# Nanobody mutations against a quercetin 2,3-dioxygenase cupin domain

The target is the quercetin 2,3-dioxygenase C-terminal cupin domain-containing protein from Flavobacteriia.

Target sequence: MHNDLALDVITFKVANSYKTNYETKENDSNKLIHRAYFKSNVLIVSDAISKDYSQIDTFVIYICTEVFVKVLLENKEYELAMGETILIPASIKKLELVPEKKSKLLEVYL

Starting nanobody, numbered sequentially: EVQLQASGGGFVQPGGSLRLSCAASGATSRPLVMGWFRQAPGKEREFVSAILVGRIDIHYYADSVKGRFTISRDNSKNTVYLQMNSLRAEDTATYYCAWLILDEDFNLYDYWGQGTQVTVSS

All structures and binding effects here are computed predictions, not measurements.

## Step 1: serine in place of Arg55, glycine in place of Phe106

Binder Arg55 in CDR2 has no steady contact, while Phe106 in CDR3 rests against target Thr65, Met82 and Gly83. The variant ranks lower than the start and cannot be placed reliably. Losing the ring is the likelier cause, though neither mutation is isolated.

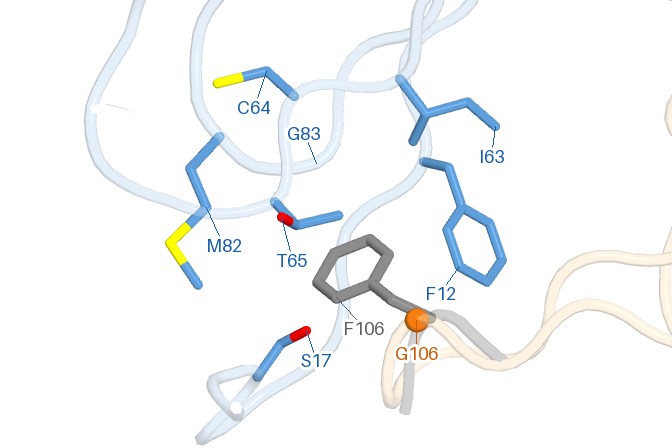
Glycine in place of Phe106, overlaid on the earlier pose near target Thr65, Met82 and Gly83 (old side chain gray, new orange, target blue). In every panel, a dashed line is a polar contact in that particular model; the text counts only contacts that most of the models share.

## Step 2: glutamine in place of Asp105

Asp105 in CDR3 has no lasting target partner. The mutation is predicted to be tolerated. Glutamine finds no partner either, so the charge seems dispensable.

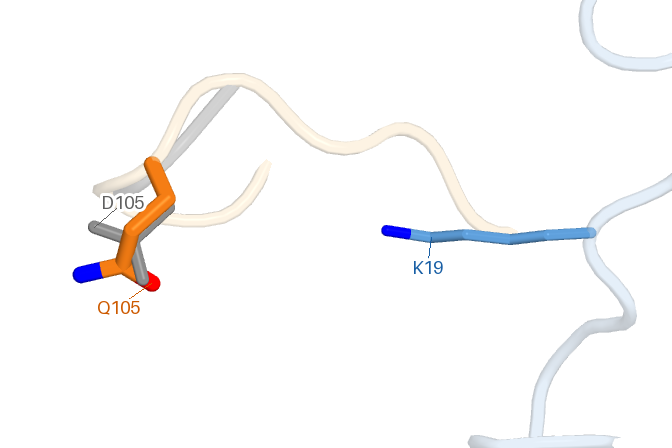
Glutamine in place of Asp105, with target Lys19.

## Step 3: serine in place of Asp105

The same unengaged aspartate becomes a smaller polar residue. The rank is essentially unchanged. Serine only grazes target Val14 and Tyr18, apparently too lightly to matter.

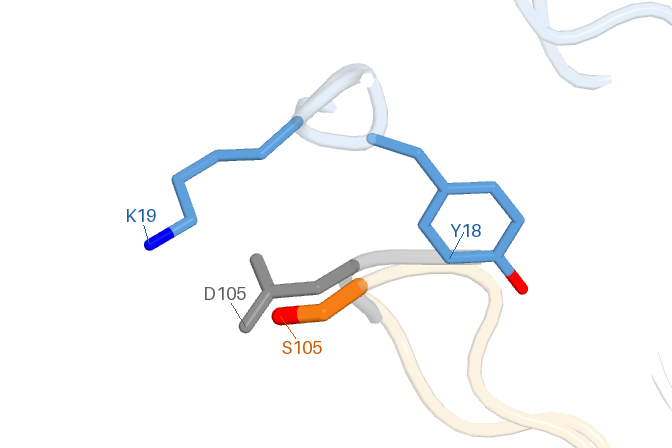
Serine in place of Asp105, with target Tyr18 and Lys19.

## Step 4: asparagine in place of Leu102, tyrosine in place of Phe106

In CDR3, Leu102 touches target Ile63, and Phe106 covers target Thr65, Met82 and Gly83. The pair is predicted to be tolerated. Asn102 loses contact and Tyr106 keeps only Thr65. The pose shifts: binder Tyr96 and Ala98 reach target Tyr37, while binder Trp112 leaves target Phe38. Gains may offset losses.

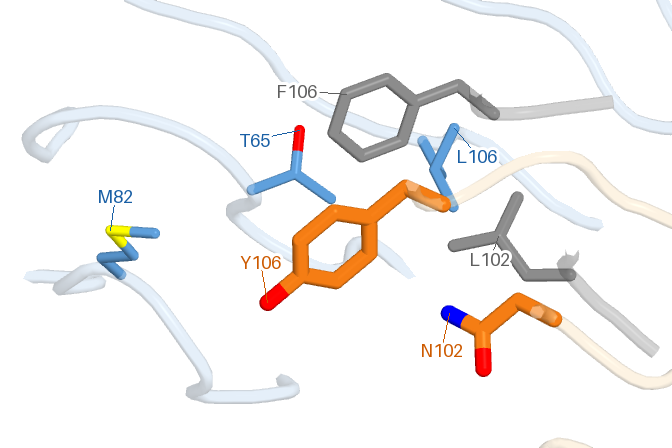
Asparagine in place of Leu102 and tyrosine in place of Phe106, overlaid in the new pose with target Thr65, Met82 and Leu106.

## Step 5: asparagine in place of Gly54

Gly54 in CDR2 makes no steady contact. The variant ranks about the same. Although the binder shifts, asparagine also stays clear of the target.

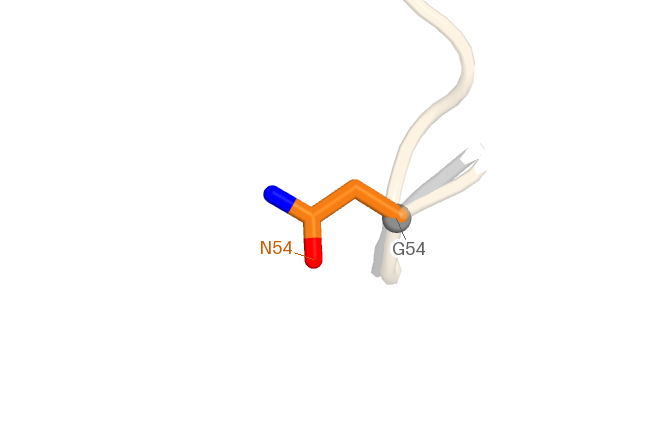
Asparagine in place of Gly54, overlaid in the new pose with no target residue nearby.

## Step 6: serine in place of Leu32, tyrosine in place of Arg55

Leu32 in CDR1 lies against target Ile63, and Arg55 is unengaged. This is expected to be a weaker binder, and its pose is uncertain. Small, polar serine probably covers isoleucine poorly, but losing Arg55, as in step 1, could also matter.

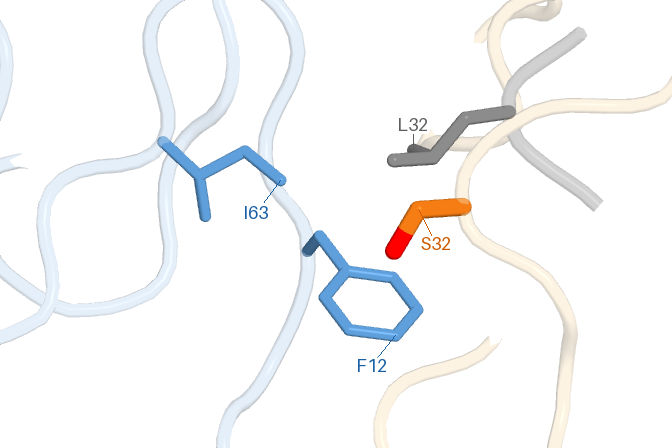
Serine in place of Leu32, with target Phe12 and Ile63.

## Step 7: alanine in place of Asp110

Asp110 in CDR3 forms a salt bridge with target Arg35 and touches target Phe38. The mutation is predicted to be damaging. No dependable pose emerges, plausibly because alanine cannot pair with the arginine.

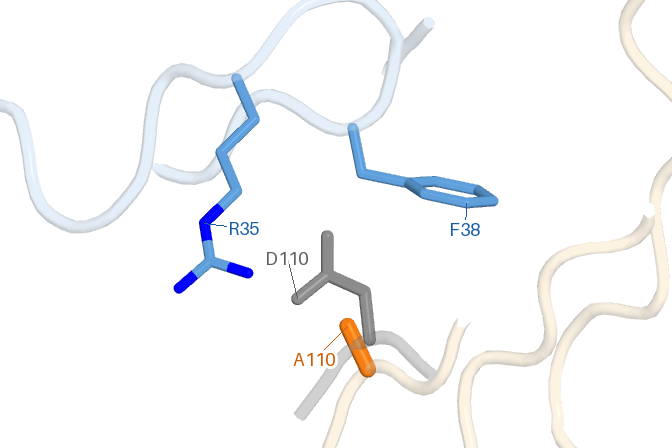
Alanine in place of Asp110, overlaid on the earlier pose with target Arg35 and Phe38.

## Step 8: serine in place of Asp103

Asp103 in CDR3 has no regular contact. The rank holds level. Serine is equally unengaged, and a shift that brings binder Leu32 to target Phe12 and binder Phe106 to target Tyr18 yields no clear benefit.

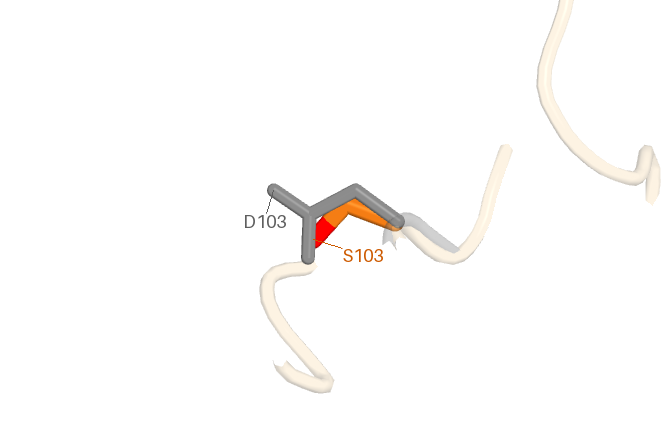
Serine in place of Asp103, with no target residue nearby.

## Step 9: alanine in place of Leu32, tyrosine in place of Leu102

Both binder leucines touch target Ile63. The variant ranks far lower, with no trustworthy placement. Alanine may leave a gap and tyrosine may crowd the site, but their effects cannot be separated.

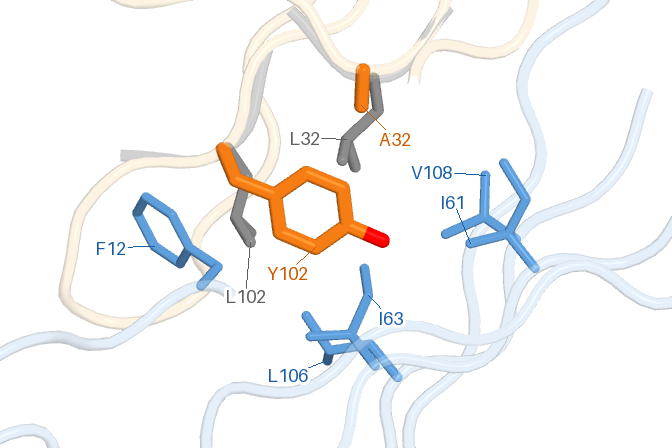
Alanine in place of Leu32 and tyrosine in place of Leu102, overlaid on the earlier pose near target Phe12, Ile61 and Ile63.

## Step 10: tryptophan in place of Asp110

A large aromatic replaces the partner of target Arg35 and Phe38. This is predicted to be very damaging, and the pose is unresolved. Tryptophan, like alanine, gives up the charge pair, and its bulk may add crowding.

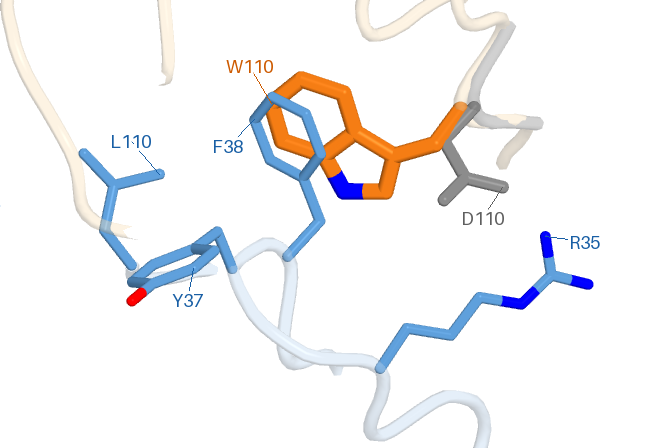
Tryptophan in place of Asp110, overlaid on the earlier pose with target Arg35, Tyr37 and Phe38.

## Step 11: valine in place of Leu52

Leu52 in CDR2 contacts target Leu87. The variant is expected to be a stronger binder and replaces the start as the best design so far. Valine meets target Phe59 and Ile61 as well as Leu87, suggesting that a shorter side chain lets this hydrophobic patch sit closer.

In the shifted pose, binder Tyr96 and Ala98 gain target Tyr37, and binder Trp112 gains target Arg35. Binder Phe37 and Trp112 both leave target Phe38.

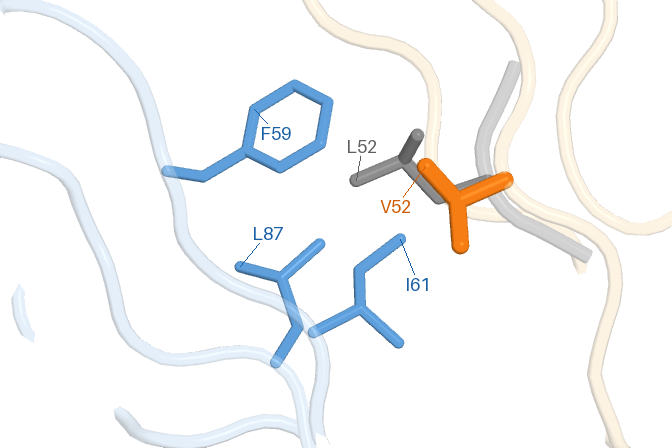
Valine in place of Leu52, with target Phe59, Ile61 and Leu87.

## Step 12: serine in place of Glu104

In the best design so far, Glu104 in CDR3 forms a salt bridge with target Lys13. The mutation is predicted to be advantageous and is kept alongside Val52. Serine has no steady partner, and binder Phe106 loses target Ile63 as the pose moves. These contacts do not explain the gain.

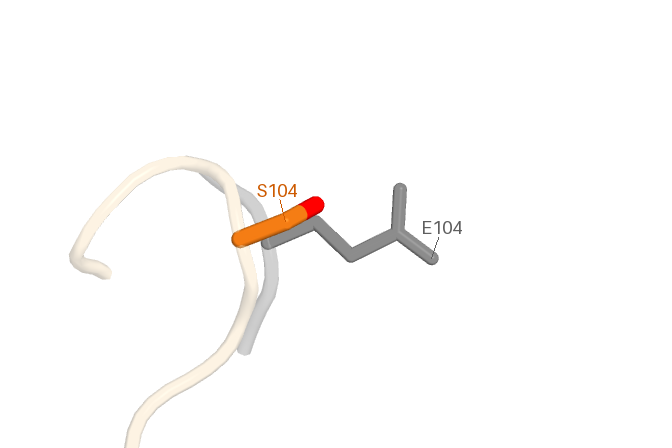
Serine in place of Glu104, overlaid in the new pose with no target residue nearby.

## Step 13: tryptophan in place of Asp110

Binder Asp110 now touches target Ile33 while still pairing with target Arg35. The variant ranks far below the best design so far. Its placement is again unreliable, suggesting that the aspartate remains important after the shifts in pose.

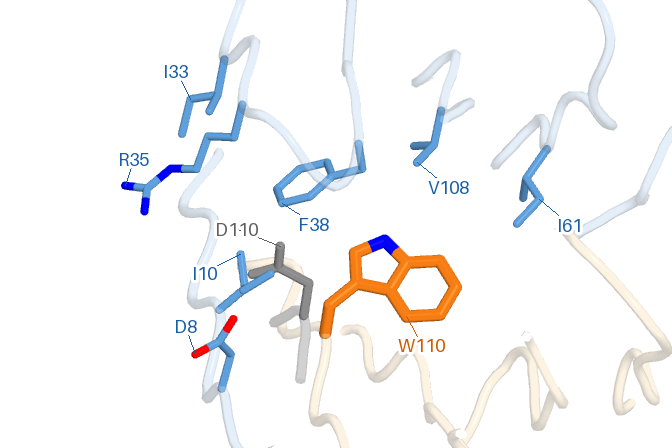
Tryptophan in place of Asp110, with target Ile33, Arg35 and Phe38.

## Step 14: phenylalanine in place of Leu32, tryptophan in place of Phe106

Binder Leu32 touches target Ile63, and binder Phe106 lies over target Thr65, Met82 and Gly83. The variant ranks higher, and both mutations join the best design so far.

Phe32 spans target Ile61, Ile63 and Thr85, while Trp106 covers target Ile63 and Thr65. The binder shifts, separating its Phe47 from target Thr58 and its Val52 from target Phe59 and Leu87. Broader rings probably cover the nonpolar strands better, though neither can be credited alone.

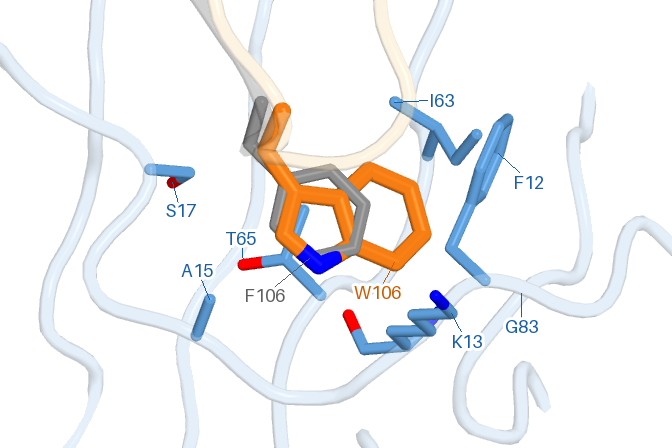
Tryptophan in place of Phe106, overlaid in the new pose with target Ile63, Thr65 and Gly83.

## Step 15: leucine in place of Asp105, threonine in place of Leu108

In CDR3, Asp105 is unengaged and Leu108 contacts target Leu106. This is expected to be a much weaker binder. Leu105 reaches target Lys13, and Thr108 trades its hydrophobic contact for a hydrogen bond to target Ser40. The pose moves, pulling binder Phe37 and Tyr96 off target Tyr37 and breaking binder Arg45's hydrogen bond to the target Ala36 backbone. Since position 105 accepted polar replacements, losing Leu108 is the likelier cause, but leucine at 105 is untested alone.

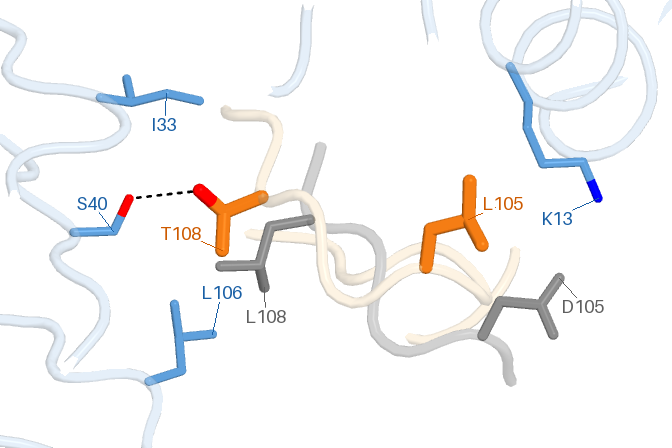
Leucine in place of Asp105 and threonine in place of Leu108, overlaid in the new pose with target Lys13, Ser40 and Leu106.

## Step 16: isoleucine in place of Pro31, glycine in place of Ile56

Neither Pro31 in CDR1 nor Ile56 in CDR2 steadily touches the target. The pair ranks lower. The replacements also make no contact, although a shift brings binder Val52 to target Leu87 and binder Trp106 to target Gly83. Contacts do not account for the loss; removing proline and adding glycine may loosen the loops.

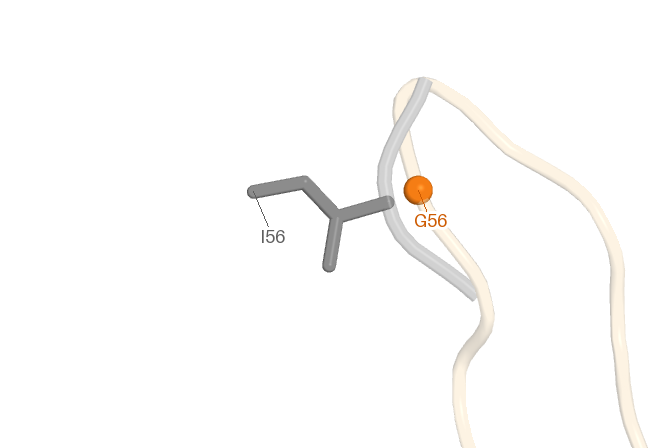
Glycine in place of Ile56, overlaid in the new pose with no target residue nearby.

## The final design and what the target wants

The best design comes from step 14 and carries Phe32, Val52, Ser104 and Trp106. It ranks far above the start, with a confidently predicted interface.

Final sequence: EVQLQASGGGFVQPGGSLRLSCAASGATSRPFVMGWFRQAPGKEREFVSAIVVGRIDIHYYADSVKGRFTISRDNSKNTVYLQMNSLRAEDTATYYCAWLILDSDWNLYDYWGQGTQVTVSS

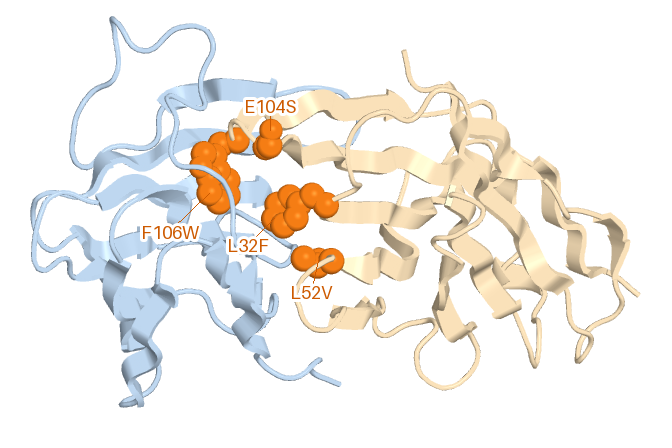
The final complex, with the target pale blue, the binder pale orange and the mutated side chains as orange spheres.

The predictions favor hydrophobic cover over the target's strands: aromatics at binder positions 32 and 106 around target Ile63, compact valine at 52 against target Ile61, and leucine at 108 against target Leu106. They also favor aspartate at 110, paired with target Arg35.

Other binder residues carry the interface but were never varied. Phe37, Arg45, Tyr96, Ala98 and Trp112 surround target Tyr37, while Val33 and Leu100 meet target Phe38. Phe47, Ile58 and Tyr60 together cover target Phe59 and Leu87.

Binder positions 54, 103 and 105 tolerate the polar replacements tried, and 104 is predicted to do better with serine than glutamate. The clearest thing to avoid is replacing Asp110. Paired mutations also caution against small residues at 32 or 106, tyrosine at 102, leucine at 105 with threonine at 108, and changing Pro31 and Ile56 together.